# Shaping a minibinder for a hemerythrin-like protein

Our target is a hemerythrin-like metal-binding protein from Sulfurimonas gotlandica.

Target sequence: MDDTHSEFLELLAKIKVCEDADFLPLFKKIIEHTRGHFSLEEGIMEKYNFNEAQVHIDEHKRLLGEMEYFYTNALKLPVFGESYIKYYAYDKFKDHIVTLDTQLATYLKDNNISI

Starting binder: MKNFTKEEKETIAEIIRDLKILKGIYKYLYKIAEKVEKGQATEKEIDEVDLIFDFIDKTQDKIIKLLNKLLQ

This is the structural model for those sequences.
């Protein structure tokens, strides 16, 4: 199990219920963590010629751009980011992680690749 | 719908995202309105109302634009 995924989900759970003063620093930390995590995933997908790599790379760009947009709005008033996180982003990112792990693991197995 | 293209599905998902976000924004706005009725709203909270309405308006305009894109 990827420790990076567990740490990321823990950050998302924390930010959902955090105090107002903690929200913006946590949101920035989550964006930085997400950028690093997606970069590592893209490296793995490219190294092993994952057949769905471009679809996931495009989704990574879309998700990061979305997070940055709502972070910019949260700088004006935190509720704009809090609503994004609470009512949408937590579930979206959890589903993305599960989907990618399943697809990549299946691809590696189907192509007899051990890592 | 079963026959939506990938681009159409992404557009619909963006509309749903924005609608969910607006639900959270309206909950916050109603809390400010309750404080105003009780005389308990701060000057900062009253000033926030303009920012909130501006965000709502821009988000609704975006949703309408996305819906019109689907009609094309």
């Amino acid at each position: 199990m990827d420790d990076t995924h567990s740490e990321f989900l823990e950050l998302l759970a924390k930010i959902k219920v955090c105090e107002d003063a903690d929200f913006l620093p946590l949101f920035k930390k989550i964006i930085e963590h997400t950028r690093g995590h997606f970069s590592l995933e893209e490296g793995i997908m490219e190294k092993y010629n994952f057949n769905e790599a471009q679809v996931h790379i495009d989704e990574h760009k879309r998700l990061l751009g979305e997070m940055e947009y709502f972070y910019t709005n949260a700088l004006k008033l935190p509720v704009f980011g809090e609503s994004y996180i609470k009512y949408y982003a937590y579930d979206k990112f959890k589903d993305h992680i599960v989907t990618l792990d399943t697809q990549l693991a299946t691809y590696l197995k189907d192509n007899n690749i051990s890592i | 719908m079963k026959n939506f293209t990938k681009e159409e599905k992404e557009t619909i998902a963006e509309i749903i995202r924005d609608l969910k976000i607006l639900k959270g924004i309206y909950k916050y706005l109603y809390k400010i309105a309750e404080k105003v009725e009780k005389g308990q709203a701060t000057e900062k909270e009253i000033d926030e109302v303009d920012l909130i309405f501006d965000f709502i308006d821009k988000t609704q305009d975006k949703i309408i634009k996305l819906l019109n894109k689907l009609l094309q």

Every structure and binding effect we discuss is predicted by computation, not measured.

## Around the target's Leu77 and Phe70

We begin with Glu48Arg + Ile52Asp, on the binder's second helix. Both original residues rest against the target's Leu77, and Ile52 also meets Phe80. The predicted verdict on binding: much worsened. No reliable complex emerges, and we keep the starting design. Burying a charged aspartate against nonpolar side chains is a plausible cause, though the arginine may contribute.

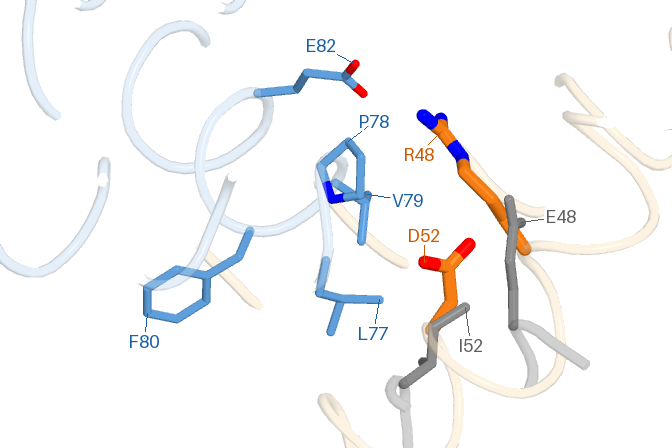
Glu48Arg + Ile52Asp near Leu77 and Phe80, with old side chains in gray, new ones in orange and target residues in blue. These views use one predicted model apiece and draw its polar contacts as dashes; the text goes by what most predictions agree on, which may be fewer bonds.

Next comes Lys6Tyr + Arg17Asn + Lys20Met + Glu48Met. On the first helix, Lys6 grazes the target's Val55, Lys20 lies against Tyr87, and Arg17 meets Phe70 and Tyr88 while forming a salt bridge with Glu66. This variant is predicted to be a far weaker binder than the working design, with no dependable placement. Asparagine may be too short and polar to replace arginine's reach.

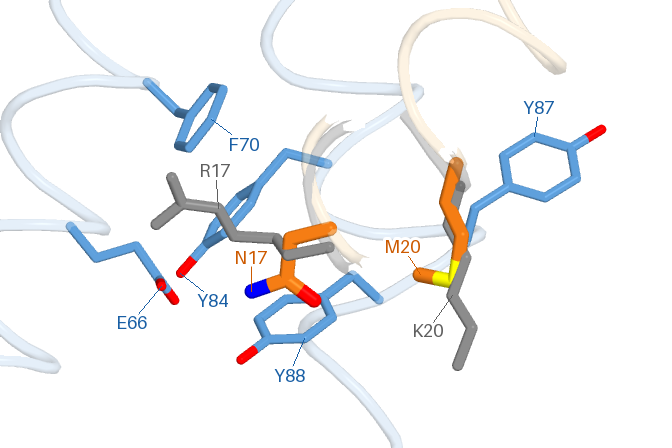
Arg17Asn + Lys20Met, overlaid on the earlier design's pose, near target Glu66, Phe70, Tyr87 and Tyr88.

Now take Asp18Phe, at a first-helix residue that only brushes the target's Phe70. With this substitution, the complex is expected to be more stable, and it becomes our working design. The new ring lies against Phe70 and Tyr88, probably a better match for aromatic neighbors than a carboxylate. Nearby, the binder's Arg17 leaves Glu66 and the like-charged Arg62, while its Glu14 pairs with Arg62.

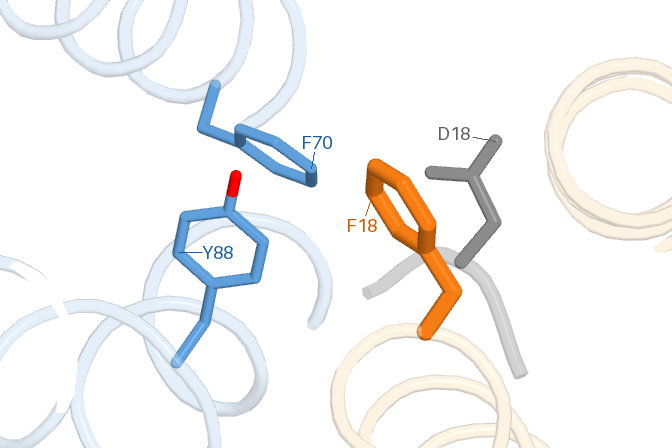
Asp18Phe beside the target's Phe70 and Tyr88.

Consider Ala13Glu + Arg17Met. Ala13 has no lasting contact, and Arg17 now touches the target's Tyr88, close to the positive Lys92. Our computed verdict: binding improves, so both are carried forward. Glu13 hydrogen-bonds to Tyr88 and forms a salt bridge with Lys92, while Met17 settles against Glu66, Phe70 and Tyr88. Although the binder's Glu14 loses its contacts, turning repulsion near Lys92 into attraction may explain the pair's gain.

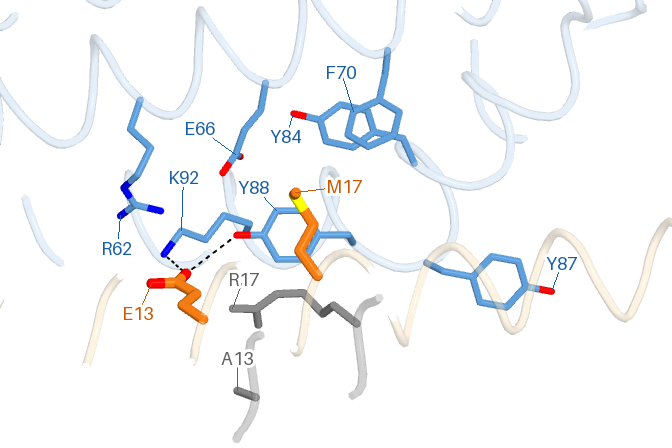
Ala13Glu + Arg17Met among target Glu66, Phe70, Tyr88 and Lys92.

## The first helix and the target's Ser83

Our next candidate is Glu13Tyr + Lys20Tyr + Ile25Val + Tyr28Arg. Glu13 holds the target's Tyr88 and Lys92, Lys20 meets Tyr87, Ile25 spans Val79, Phe80 and Ser83, and Tyr28 covers Val79. The variant is predicted to bind more weakly, and we set it aside. Tyr13 finds no stable partner, Tyr20 and Arg28 only skim the surface, and Val25 keeps just Phe80. The lost salt bridge is one likely cost.

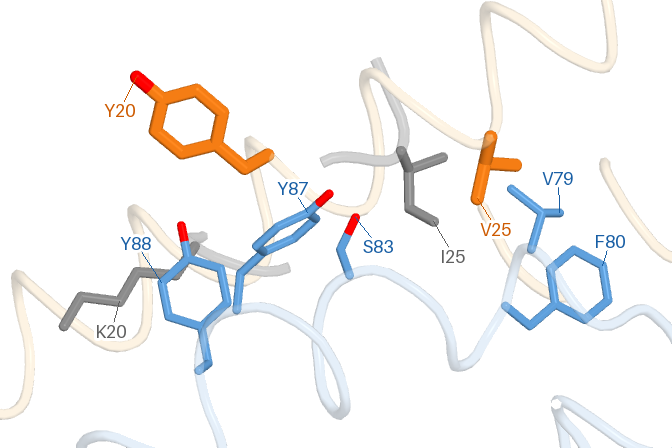
Lys20Tyr + Ile25Val near target Phe80, Ser83 and Tyr87.

We turn to Glu10Asn + Ile21Val + Ile25Val + Tyr28Lys. Glu10 grazes the target's Arg62, while Ile21 sits against Phe70, Ser83 and Tyr84, with a backbone hydrogen bond to Ser83. Given these substitutions, the modelled complex is more stable, and this becomes the working design. Val21 keeps the same neighbors, Val25 touches Phe80 and takes over the Ser83 bond, and Lys28 still meets Val79. The binder's Met17 also reaches Tyr84. Smaller side chains may let the helix seat better, but no single substitution can claim the credit.

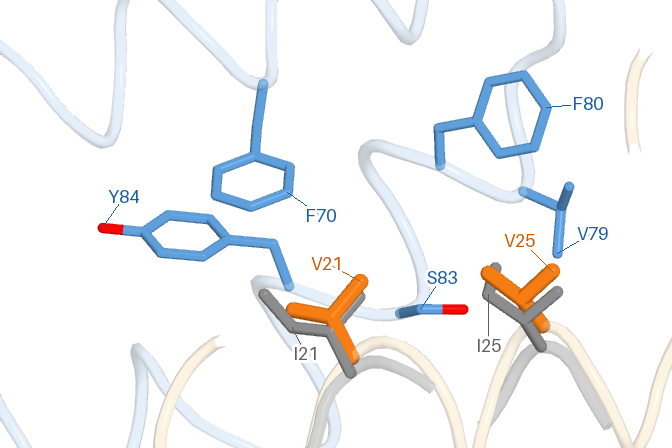
Ile21Val + Ile25Val facing target Phe70, Phe80, Ser83 and Tyr84.

Then we have Glu13His + Val21Phe, replacing the partner of the target's Tyr88 and Lys92 and the valine beside Phe70, Ser83 and Tyr84. The predicted verdict: binding worsens. His13 makes no lasting contact. Phe21 reaches Phe80, but the binder's Val25 loses it. Crowding, the missing negative charge, or both could be responsible.

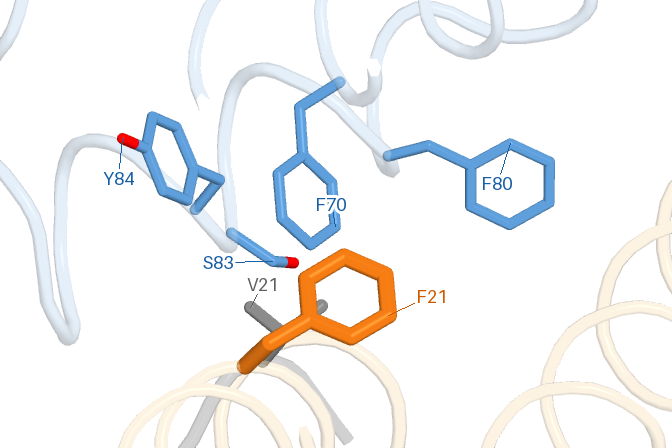
Val21Phe among target Phe70, Phe80, Ser83 and Tyr84.

Now consider Met17Gly + Phe18Ile + Lys28Ile + Leu51Tyr. Met17 and Phe18 share the target's Phe70, Lys28 meets Val79, and Leu51 skims Lys76, Leu77 and Phe80. This variant is computed to be a far weaker binder, without a credible bound arrangement. Glycine removes a well-connected side chain and tends to destabilize helices, so it is a natural suspect, as is the loss of the neighboring ring.

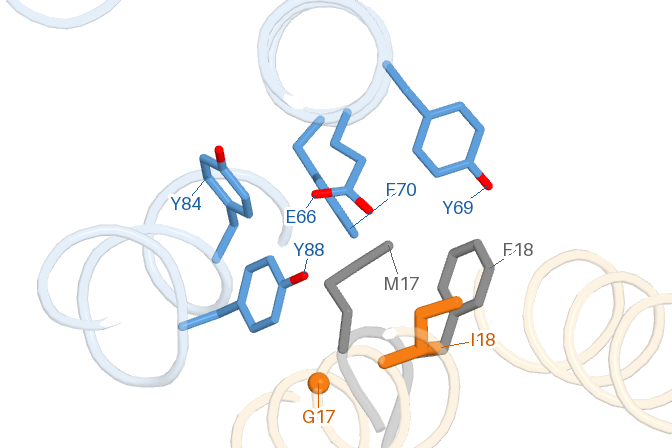
Met17Gly + Phe18Ile near target Phe70, Tyr84 and Tyr88.

## Across both helices

Next is Lys6Val + Glu13Asp + Glu48Ser + Lys62Arg. The original residues meet the target's Val55 (faintly), Tyr88 and Lys92, Leu77, and Tyr69, respectively. The complex is expected to be about as stable as before, and the working design stands. Asp13 preserves the Tyr88 and Lys92 bonds and adds a salt bridge to the target's Arg62, though it nears the like-charged Glu66. Ser48 still touches Leu77, while binder positions 6 and 62 disengage. Either acid seems to serve at 13.

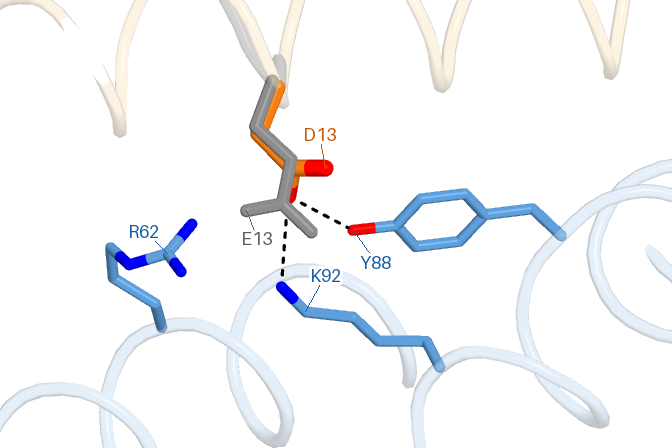
Glu13Asp with target Arg62, Tyr88 and Lys92.

In Gly24Met + Leu51Ile, both original residues make only glancing contact, Gly24 with the target's Val79, Ser83 and Tyr87, and Leu51 around Leu77. Our computed verdict: binding worsens. Met24 lies against Glu82, Ser83 and Tyr87, and Ile51 against Leu77 and Phe80, yet the binder's Val25 loses its backbone bond to Ser83. The added bulk may prop the helix away from the target.

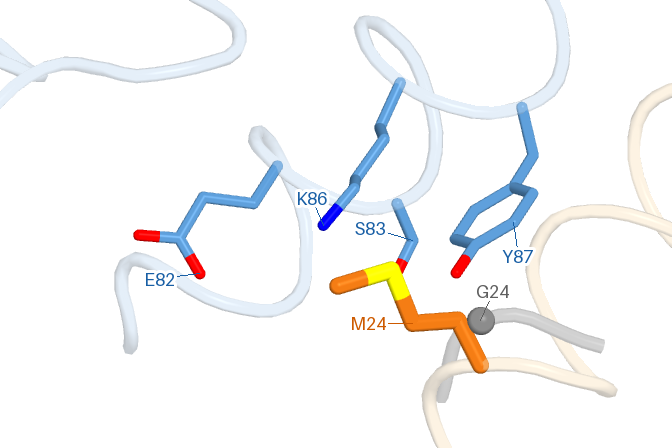
Gly24Met near target Glu82, Ser83 and Tyr87.

Take Met17Phe + Gly24Met + Val25Phe + Phe55Met. Met17 sits among the target's aromatic rings, Gly24 and Val25 lie by Ser83, and Phe55, on the second helix, meets Asn73 and Phe80. The variant is predicted to bind far more weakly, and no trustworthy complex forms. Enlarging three first-helix residues together may overfill the interface, although losing Phe55 could also matter.

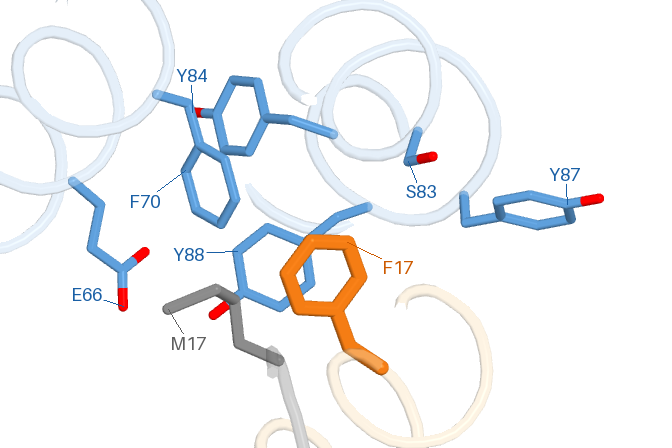
Met17Phe beside target Phe70, Tyr84 and Tyr88.

Val21Ser changes only the residue facing the target's Phe70, Ser83 and Tyr84. With it, the modelled complex is roughly as stable as before, so we keep valine. Serine still touches both rings, and backbone bonds to Ser83 now come from binder positions 21 and 24 instead of 25. This site apparently tolerates a small polar residue.

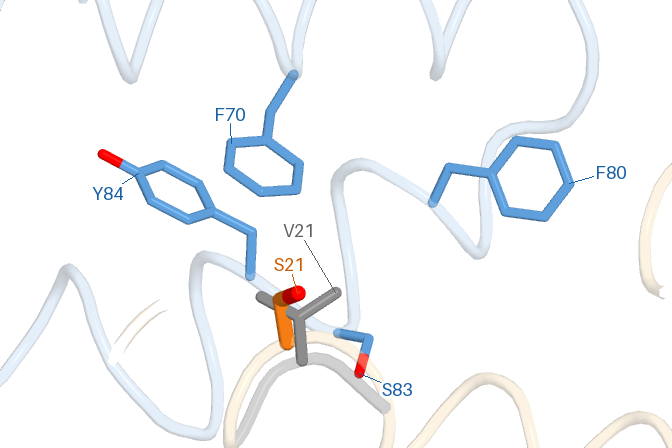
Val21Ser among target Phe70, Ser83 and Tyr84.

Now we try Met1Ser + Lys6Gln + Lys28Tyr + Ile52Thr. Met1 and Lys6 have little or no contact, Lys28 touches the target's Val79, and Ile52 meets Leu77 and Phe80. The predicted verdict: binding holds steady, and the working design stays. Tyr28 covers both Leu77 and Val79, while Thr52 only brushes its neighbors. Gain and loss may cancel, or both positions may be forgiving.

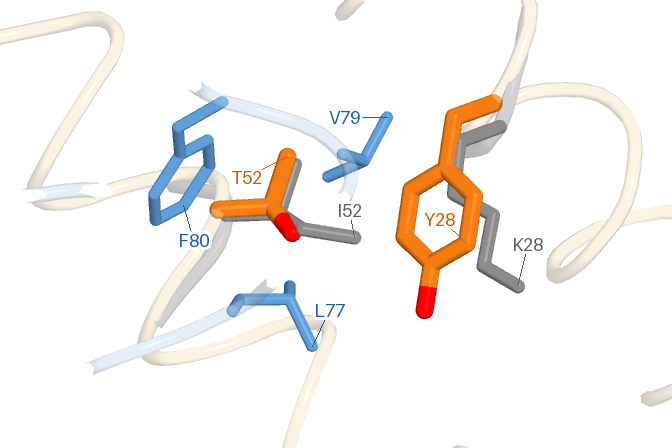
Lys28Tyr + Ile52Thr near target Leu77, Val79 and Phe80.

## The target's Asn73, Phe80 and Tyr88

Consider Asn10Asp + Met17Lys + Val21Leu + Phe55Val. Asn10 grazes the target's Arg62, Met17 and Val21 share Phe70 and Tyr84, and Phe55 meets Asn73 and Phe80. This variant is computed to be a much weaker binder. It shifts on the target, and although Leu21 and Val55 retain their neighbors, Lys17 leaves Phe70 and Tyr84 and pairs with Asp95. The binder's Glu13 loses its bonds to Tyr88 and Lys92. The new salt bridge seems poor compensation.

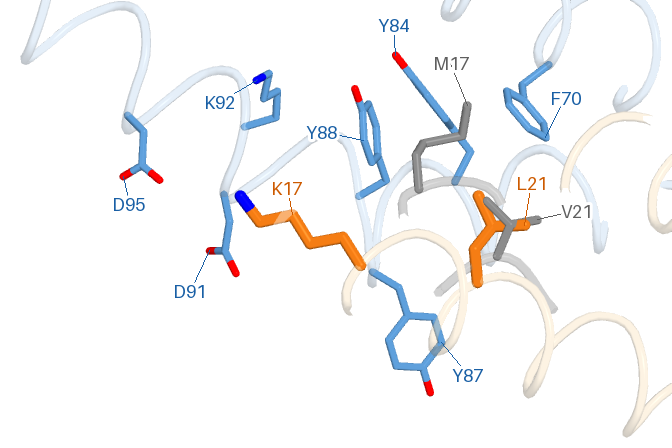
Met17Lys + Val21Leu near target Phe70, Tyr84, Tyr88 and Asp95.

Asn10Ala + Phe55His alters the light touch on the target's Arg62 and the ring against Asn73 and Phe80. We expect a less stable complex from this pair. Ala10 still grazes Arg62, and His55 keeps its neighbors and hydrogen-bonds to Asn73. However, the binder's Ile52 loses Phe80 and its Lys27 loses a hydrogen bond to Tyr87. A polar ring probably suits Phe80 less well.

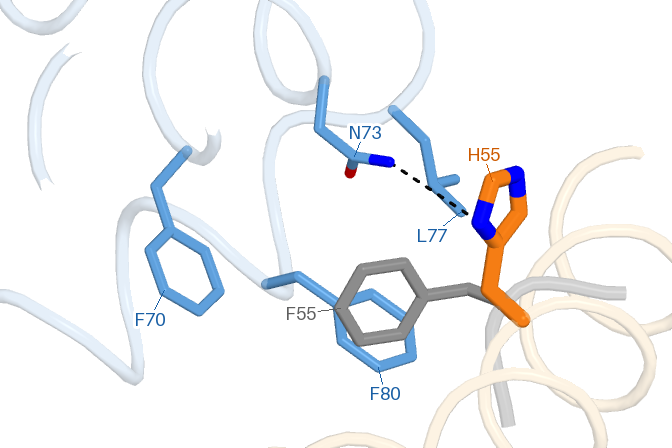
Phe55His beside target Asn73 and Phe80.

Next we take Glu14Ile + Lys27Tyr + Phe55Leu + Lys62Tyr. Glu14 has no regular partner, Lys27 bonds to the target's Tyr87, Phe55 meets Asn73 and Phe80, and Lys62 lies against Tyr69. The computed verdict: binding is much worsened. Leu55 trades Asn73 for Leu77, Tyr27 only skims Tyr87, and Ile14 and Tyr62 find no partner. Several small losses may be adding up.

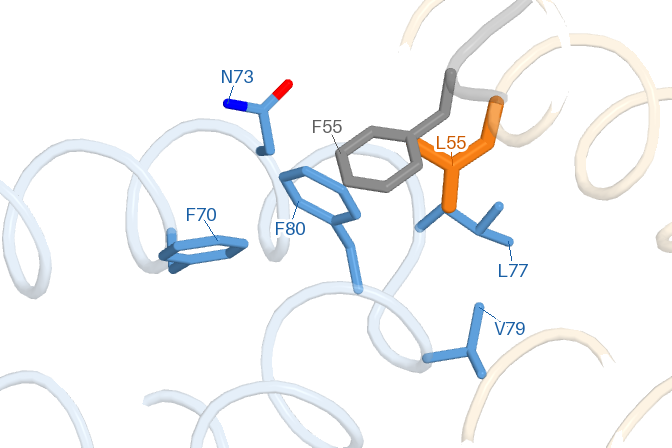
Phe55Leu near target Asn73, Leu77 and Phe80.

In Glu13Ala + Met17Arg + Glu48Met + Phe55Ile, the first two residues share the target's Tyr88, Glu48 touches Leu77, and Phe55 meets Asn73 and Phe80. The variant is predicted to bind far more weakly, with no convincing placement. It undoes the earlier gain at 13 and 17 while also changing the second helix, which may weaken both sides at once.

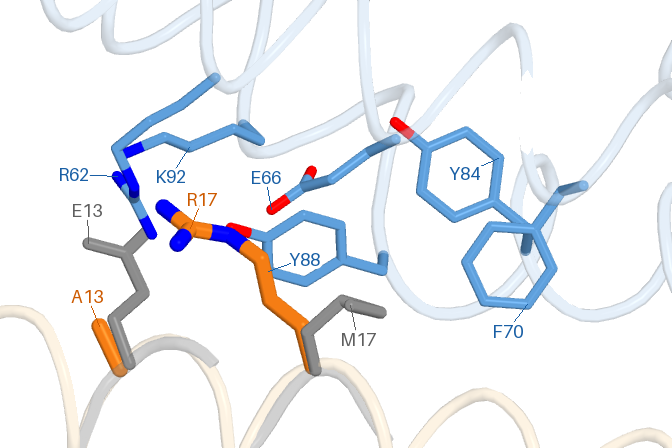
Glu13Ala + Met17Arg, overlaid on the earlier design's pose, near target Phe70, Tyr88 and Lys92.

Now take Glu13Gln + Lys27Gln + Phe55Tyr + Lys62Arg. The original residues engage the target's Tyr88 and Lys92, Tyr87, Asn73 and Phe80, and Tyr69, respectively. With these substitutions, the modelled complex is far less stable. Tyr55 hydrogen-bonds to Asn73 and reaches Leu77, but the other new residues make only faint contact, and binder positions 25 and 52 lose Phe80. Glutamine has glutamate's shape without its charge, which again suggests that the Lys92 salt bridge matters.

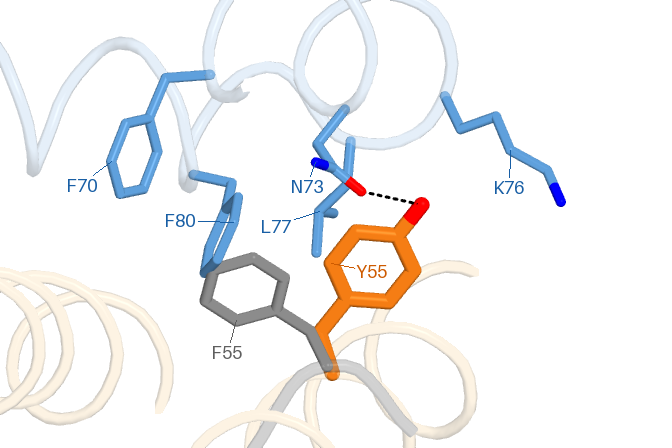
Phe55Tyr among target Asn73, Leu77 and Phe80.

## What this target wants

Our best design carries Glu10Asn + Ala13Glu + Arg17Met + Asp18Phe + Ile21Val + Ile25Val + Tyr28Lys. It is predicted to bind far better than the start, with a confidently modelled interface.

Final binder: MKNFTKEEKNTIEEIIMFLKVLKGVYKKLYKIAEKVEKGQATEKEIDEVDLIFDFIDKTQDKIIKLLNKLLQ

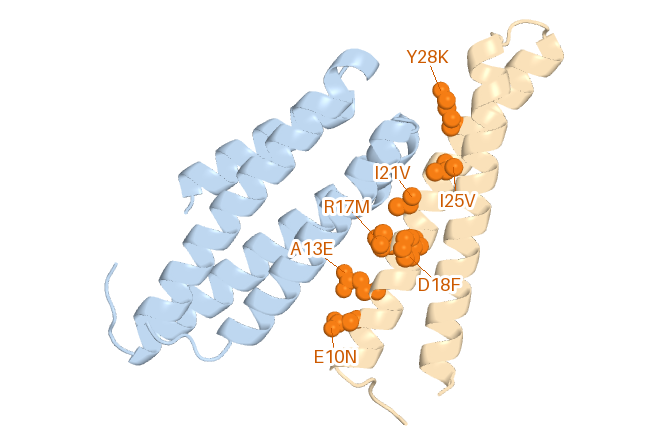
The whole final complex, with the target in pale blue, the binder in pale orange and side chains that differ from the start as orange spheres.

The predictions favor nonpolar cover for the target's Phe70, Tyr84 and Tyr88, supplied by the binder's Met17 and Phe18. Phe18 is the only gain isolated by a single substitution. Beside them, they favor an acid at binder position 13, paired with the target's Lys92 and Tyr88.

Along the target's Ser83, they favor compact residues: valine or serine at 21, glycine at 24 and valine at 25. The binder's Lys20 and Lys27 engage Tyr87, while position 28 accepts lysine or tyrosine against Val79.

On the second helix, they favor keeping Phe55 against the target's Asn73 and Phe80. Every candidate replacing it fares worse, though always with other substitutions present. Position 52 appears to need an uncharged side chain against Leu77 and Phe80.

The changes to avoid, on these predictions, are removing the acid at 13, replacing Met17 or Phe55, adding bulk near Ser83 and burying a charge at 52. Extra contacts alone do not promise tighter predicted binding, since several candidates gain them while losing others.